Q: The target is a site-specific integrase from Anaerotignum, possibly just one domain of it, and the design is a minibinder.

Target: MNANCLNQKNIEIYLQYLKEQEKSTGTLEKYKRELYELLTFLSGKNESKEELISWKAKLEQKYCPAGVNGRLVAANGFFLFLADMICA

Starting binder: MRRMLRELARRWDRVFDFFARPVRRRRRRDRGTDADDDTVDRILLRELDALLLETLDFIKEFA

The predicted pose of the binder on its target:
């Protein structure tokens, strides 16, 4: 059982997976920036619902609704990838 | 629990498709009005937030 699944190694595995799914270079760079932003926010903290709620609130103060939604899309895609990898 | 993972994936596909398409098509058709864009964004925020939290719960239960 992995205690911390949100790390740099798993982000890079996910980005390589997306590259193999033929996502554009621009899409990959955007997701990389956004996922590392999330990882930085969680650095030294528990991976918990409370921390994700705080992260979302911070995004809402910095970005327009479309920008917030885009970052939630990136996080959701990554989390679903992790869930699938763990169950395999 | 693979059934639950499939459900999460199906919800993700629906939310992602809704995110990618309805806003662009609506904006293109109703150029002078954006009255529903804020509503669509709020619905997406709630769905994406709920899905993210449920997926985290799934990861922690099986990790």
């Amino acid at each position: 059982m992995n205690a911390n699944c949100l790390n740099q190694k798993n982000i890079e595995i996910y980005l390589q997976y997306l590259k193999e799914q033929e996502k554009s270079t621009g899409t990959l760079e955007k997701y990389k920036r956004e996922l590392y932003e999330l990882l930085t926010f969680l650095s030294g903290k528990n991976e918990s619902k409370e921390e994700l709620i705080s992260w979302k609130a911070k995004l809402e103060q910095k970005y327009c609704p479309a920008g917030v939604n885009g970052r939630l899309v990136a996080a959701n895609g990554f989390f679903l990838f992790l869930a699938d990898m763990i169950c395999a | 629990m693979r059934r639950m993972l499939r459900e999460l994936a199906r919800r993700w596909d629906r939310v992602f498709d809704f995110f990618a398409r309805p806003v662009r098509r609506r904006r293109r058709r109703d150029r002078g009005t954006d009255a529903d864009d804020d509503t669509v964004d709020r619905i997406l925020l709630r769905e994406l937030d709920a899905l993210l939290l449920e997926t985290l719960d799934f990861i922690k239960e099986f990790a």

A: All structures and binding changes here are computed predictions, not measurements.

Q: The first mutant changes the binder's D to T at position 41, K to H at 60 and A to M at 63. D41 meets the target's P65 and N69, K60 hydrogen-bonds to its E47 backbone, and A63 grazes its C5 and I86. Does this weaken predicted binding?

A: Yes, it does, so the starting design remains the parent. The mutant cannot be placed reliably on the target. Lost polar contacts may matter, but the three changes can't be separated.

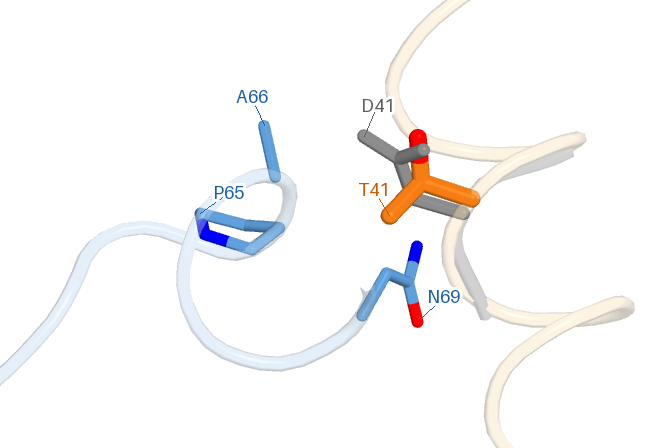
D to T at binder position 41 beside target P65, A66 and N69, with old side chains gray, new ones orange and target residues blue. These views use one predicted model apiece and draw its polar contacts as dashes; the discussion ignores those that don't recur across predictions.

Q: Next come T to I at 55 and A to Q at 63. T55 rests against target F79, and A63 is peripheral. Is the predicted effect enhancing, neutral or detrimental?

A: Enhancing, and this becomes the parent. I55 reaches target L80 as well as F79, while Q63 only brushes the target. Replacing a hydroxyl with hydrocarbon plausibly suits this greasy patch, though neither change is tested alone.

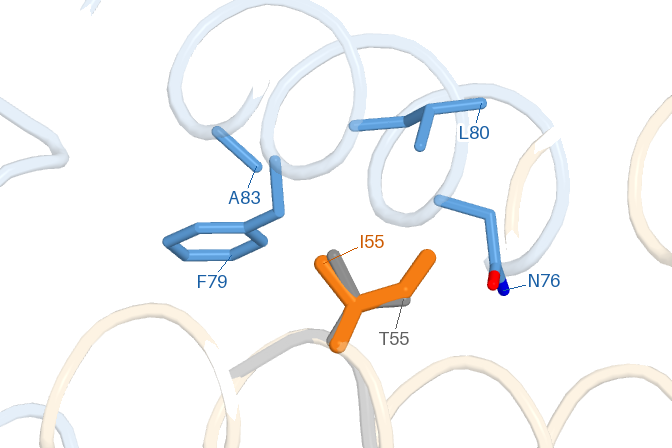
T to I at 55, with target N76, F79, L80 and A83.

Q: Now take R to I at 2, where the arginine touches target C87, and I to F at 55, against target F79 and L80. True or false: these should favor binding.

A: False; predicted binding is about the same, and the parent stays. F55 adds target N76, but binder L51 loses it, and I2 makes no lasting contact. Position 55 seems to accept either hydrophobic shape.

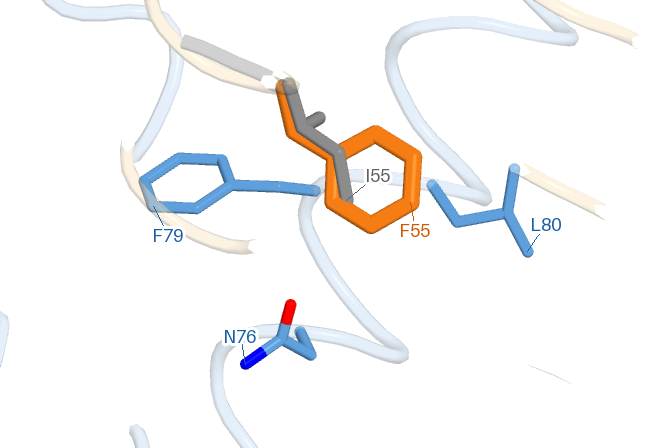
I to F at 55, with target N76, F79 and L80.

Q: What about L to I at 8, F to L at 19 and L to G at 56? L8 skims target L80, F19 covers N69, G70 and V73, and L56 lies along E47, S48 and K49. Weaker or stronger?

A: Much weaker in the prediction, with no dependable bound structure, so all are dropped. Glycine removes a contacting side chain and can loosen a helix, and losing the ring at 19 may add to that.

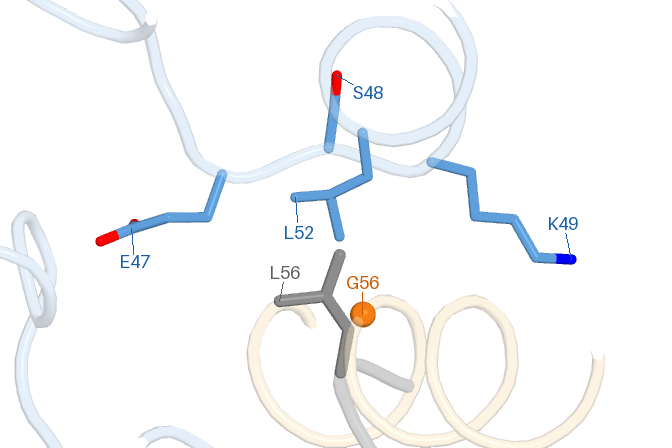
L to G at 56, with target E47, S48, K49 and L52.

Q: Would L to F at 48 and L to V at 52 make the binder better? L48 touches target N69, L72 and V73, and binder L52 touches the target's own L52, A75, N76 and F79. Both also have backbone hydrogen bonds with target N76.

A: Probably not; it looks far worse and is discarded. No convincing complex emerges. Both replacements are hydrophobic, which suggests that shape matters at one or both sites.

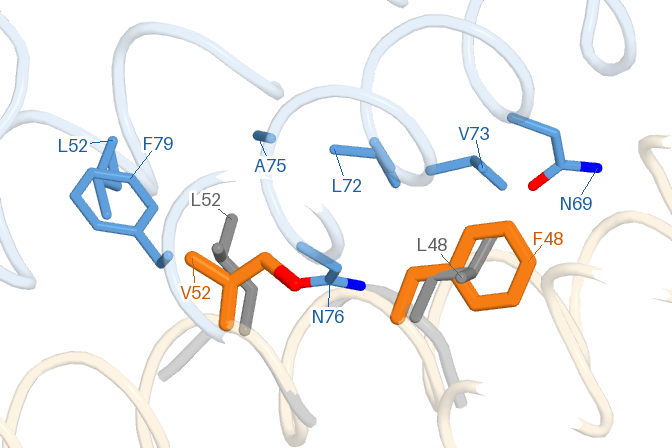
L to V at 52 and L to F at 48, with target L52, N69, L72, V73, A75, N76 and F79.

Q: Suppose I55, L56 and Q63 each change to R. The first contacts target F79 and L80, the second E47 through K49, and the third grazes A3 and C5. Does that weaken binding?

A: Yes, it is predicted to, greatly, and the parent stands. The binding position is uncertain. Charged groups are probably costly to bury near target F79, and its K49 may repel them.

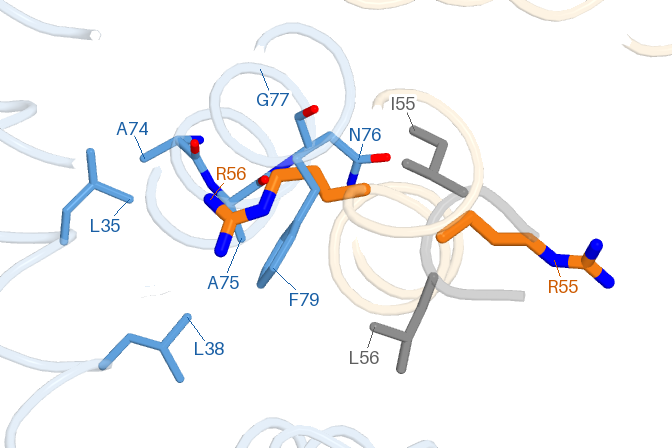
I to R at 55 and L to R at 56, laid onto the earlier design's pose, with target L35, L38, A74, A75, N76, G77 and F79.

Q: Classify the predicted effect of L to S at 5, D to T at 41 and L to N at 56. L5 meets target A83, D84 and C87, D41 meets P65 and N69, and L56 meets E47 through K49.

A: Strongly detrimental, so none is kept. The complex is again unresolved. Trading two leucines for small polar residues likely sacrifices hydrophobic burial, though T41 also appears in an earlier losing mutant.

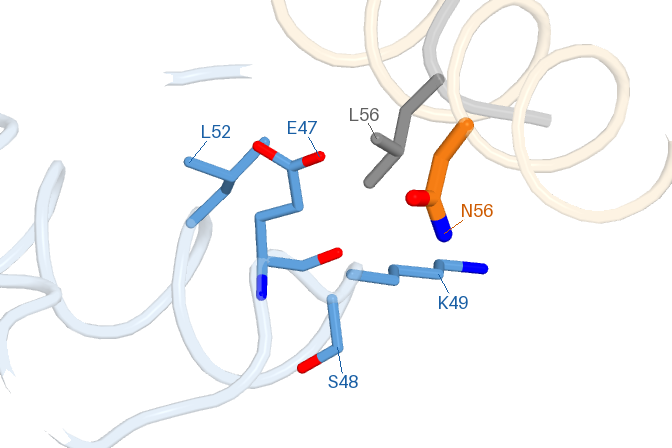
L to N at 56, laid onto the earlier design's pose, with target E47, S48, K49 and L52.

Q: L53 sits against target K49 and I53, and I59 against F79 and A83. True or false: L to F at 53 with I to V at 59 should favor binding.

A: False; they are predicted to disfavor it and are left behind. F53 adds target L52, but V59 exchanges F79 for C5, and binder L45 and L51 lose contacts. Valine may be too short to cover F79.

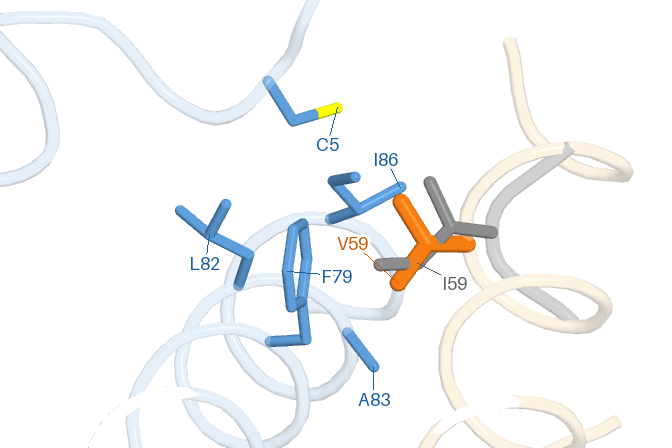
I to V at 59, with target C5, F79, L82, A83 and I86.

Q: Do L to Q at 8, F to L at 19 and L to M at 48 weaken or strengthen binding? L8 lightly touches target L80, while F19 and L48 both contact N69 and V73.

A: They weaken predicted binding sharply, leaving no trustworthy placement, and the parent stays. Changing both 19 and 48 may disturb their shared cover over target V73.

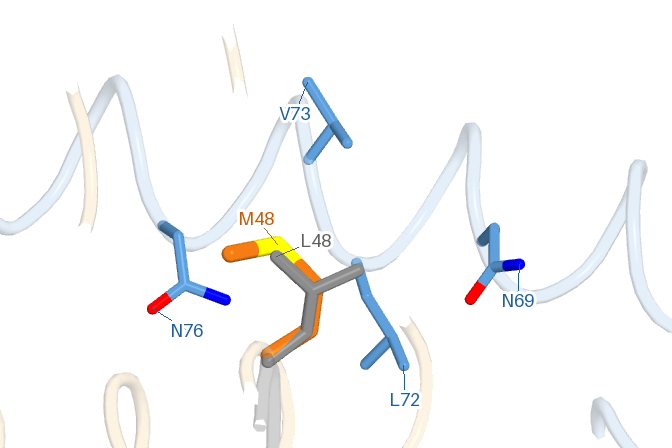
L to M at 48, with target N69, L72, V73 and N76.

Q: Would E to D at 54 and L to I at 56 improve the binder? E54 has no stable target contact, and L56 lies along target E47 through K49.

A: Probably, yes; predicted binding improves, making this the parent. I56 contacts target L52 and F79 instead, likely better partners for a hydrocarbon side chain. D54 stays off the target, though it could contribute indirectly.

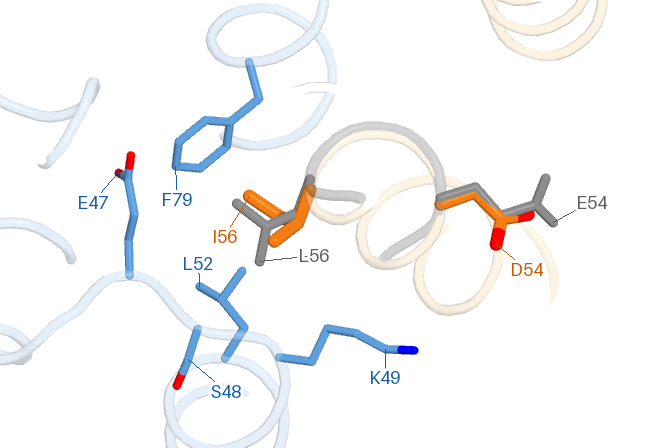
L to I at 56 and E to D at 54, with target E47, S48, K49, L52 and F79.

Q: Consider W to Y at 12, L to A at 44 and D to T at 57. W12 spans target V73, N76, G77 and L80, L44 grazes N69, and D57 forms a salt bridge with K49. Do they weaken binding?

A: Yes, heavily, by prediction, and they are dropped. Y12 keeps those neighbors and hydrogen-bonds to the target's V73 backbone, A44 still grazes N69, and T57 hydrogen-bonds to K49. These bonds may not repay the smaller ring and lost charge pair.

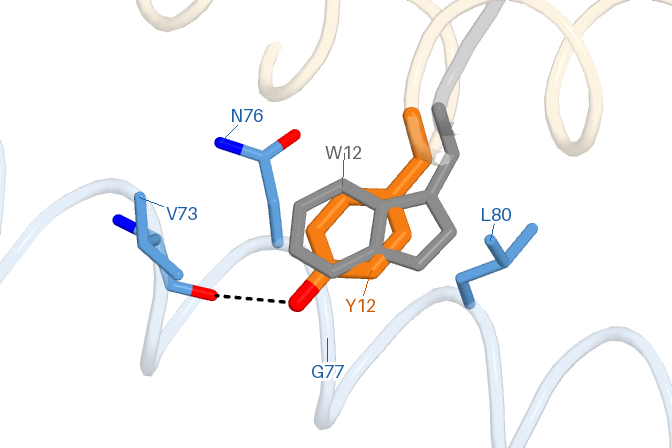
W to Y at 12, with target V73, N76, G77 and L80.

Q: How would you classify F to I at 16 with L to N at 44? F16 leans on target V73, and L44 skims N69.

A: Very detrimental in the model, so the parent holds. I16 hardly reaches V73, N44 loses touch with the target, and binder D41 and L45 lose backbone hydrogen bonds with N69. Reduced hydrophobic bulk may unsettle this end of the interface.

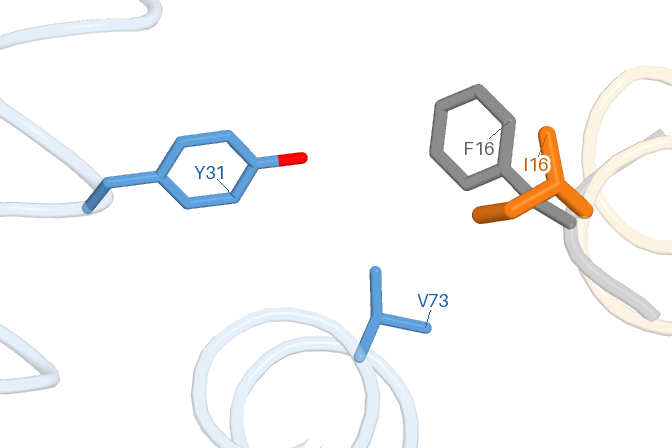
F to I at 16, with target Y31 and V73.

Q: True or false: W to L at 12 and F to K at 19 should favor binding. W12 touches target V73, N76, G77 and L80, and F19 touches N69, G70 and V73.

A: False; predicted binding falls, and neither is kept. L12 retains only target N76 and L80, and K19 only V73. Broad rings probably cover this stretch better, since the target's glycines leave room for them.

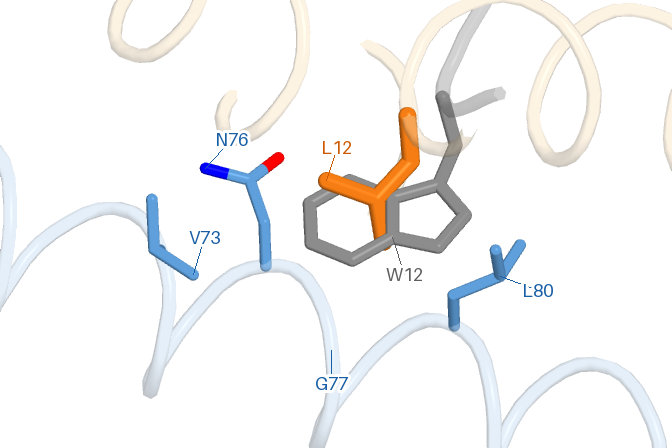
W to L at 12, with target V73, N76, G77 and L80.

Q: Next are L to F at 8, at the edge of target L80, and L to A at 52, amid target L52, A75, N76 and F79. Weaker or stronger?

A: Far weaker as modelled, with no settled binding arrangement, so the parent is unchanged. Alanine likely leaves a central gap, although F8 may share the blame.

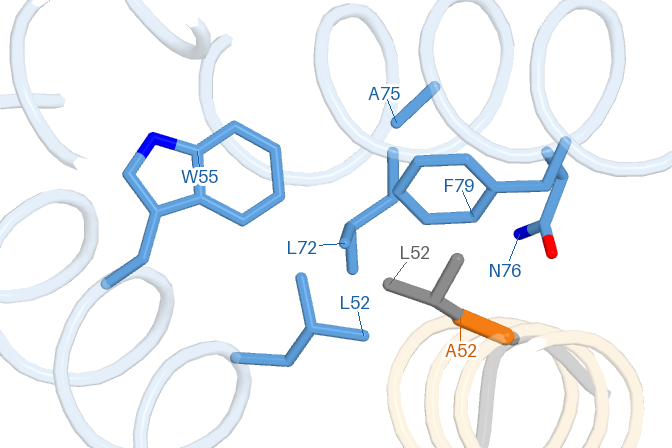
L to A at 52, with target L52, W55, L72, A75, N76 and F79.

Q: Would D to L at 49 and F to I at 62 make a better binder? D49 lies against target K56, and F62 just brushes I86.

A: Probably, yes; the prediction improves, and this is the new parent. L49 still meets K56, and I62 sits more firmly against I86. The aspartate shows no salt bridge, so leucine may better suit the lysine's hydrocarbon stem. Either change could be responsible.

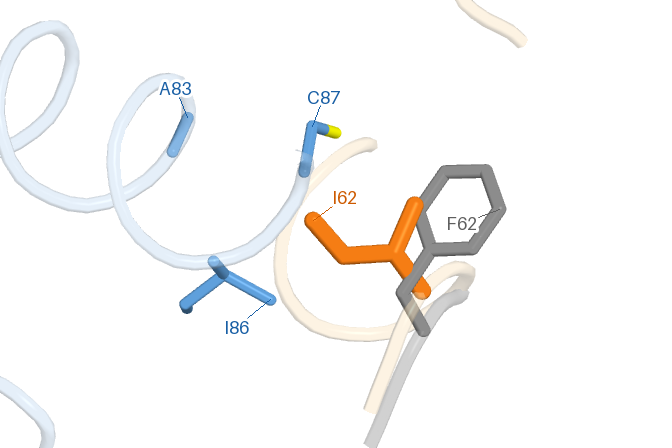
F to I at 62, with target A83, I86 and C87.

Q: Does L to N at 51 with L to Y at 53 weaken binding? L51 touches target N76, and L53 touches K49, L52 and I53.

A: Yes, the predicted loss is large, and both are discarded. N51 gains a hydrogen bond to N76, but Y53 loses target L52, and binder D57 fits less closely against K49. The new bond may not offset poorer packing.

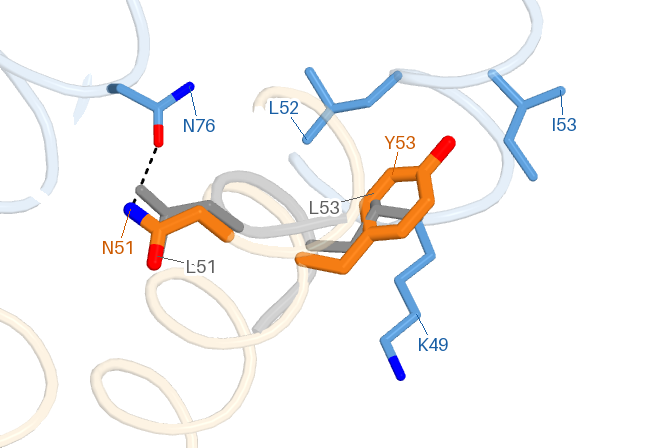
L to Y at 53 and L to N at 51, with target K49, L52, I53 and N76.

Q: Classify P to A at 22, L to I at 44 and L to G at 45. P22 has no regular target contact, L44 now rests on target N69, and L45 touches K56, E60, V68 and L72.

A: Enhancing, by prediction, so all three carry forward. A22 stays off the target, I44 only grazes N69, and G45 has a backbone hydrogen bond with N69. Binder D38 and R42 gain target P65, and D41 gains A66. Glycine may let the helix sit closer, while removing proline may steady the other helix.

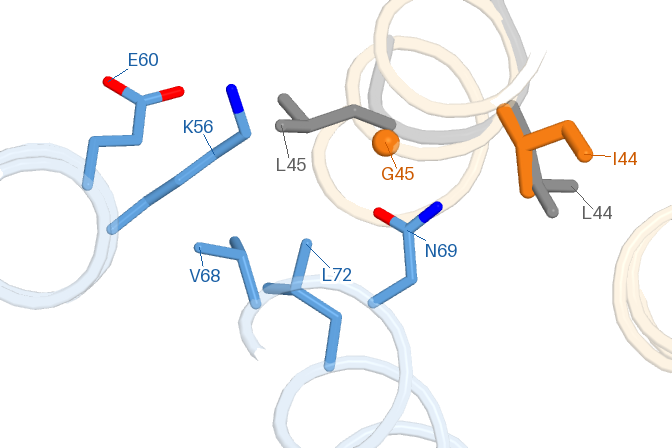
L to G at 45 and L to I at 44, with target K56, E60, V68, N69 and L72.

Q: Take R to M at 26, L to H at 52 and F to Y at 58. R26 skims target A66, L52 sits among target L52, A75, N76 and F79, and F58 meets A83 and C87. True or false: these should favor binding.

A: False; predicted binding drops steeply, and the parent stays. M26 and Y58 keep their partners, but H52 loses target A75 and the backbone hydrogen bond with N76. A polar ring probably fits this mostly hydrophobic site poorly.

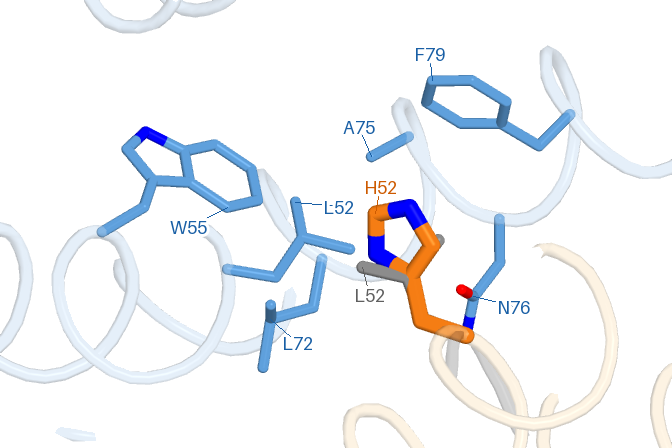
L to H at 52, with target L52, W55, L72, A75, N76 and F79.

Q: Which design is best overall?

A: The parent carrying A22, I44, G45, L49, D54, I55, I56, I62 and Q63. Its modelled interface is confident, and its predicted binding is far better than the start's.

Final binder: MRRMLRELARRWDRVFDFFARAVRRRRRRDRGTDADDDTVDRIIGRELLALLLDIIDFIKEIQ

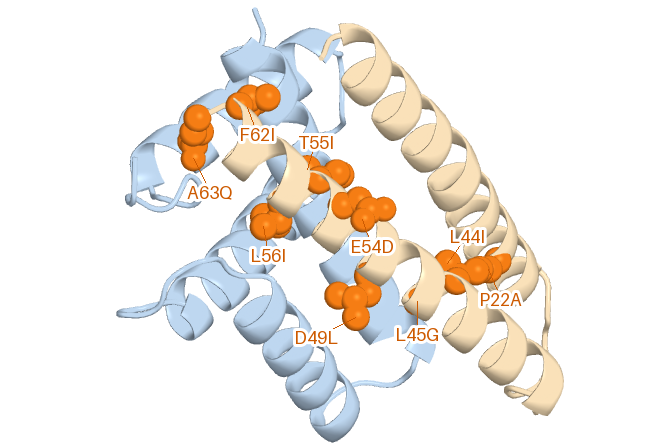
The final complex, with the target pale blue, the binder pale orange and side chains that differ from the start as orange spheres.

Q: What does this target want from a binder?

A: The predictions favor hydrophobic cover along the target helix running from P65 to C87. On the binder's second helix, that means leucines at 48 and 52 around target N76, isoleucines at 55, 56 and 59 around F79, and isoleucine at 62 against I86. Phenylalanine also seems tolerated at 55. On the first helix, they favor keeping L5 near target A83, and W12, F16 and F19 over V73.

The favored design also has leucines at 49, 51 and 53, glycine at 45 beside target N69, D41 near P65, and D57 paired with K49. Since changes come in groups, individual preferences are inferences. The predictions argue against reshaping binder 48 or 52, shrinking the first helix's aromatic residues, putting glycine or polar residues at 56, and giving up hydrophobic contact for an extra hydrogen bond.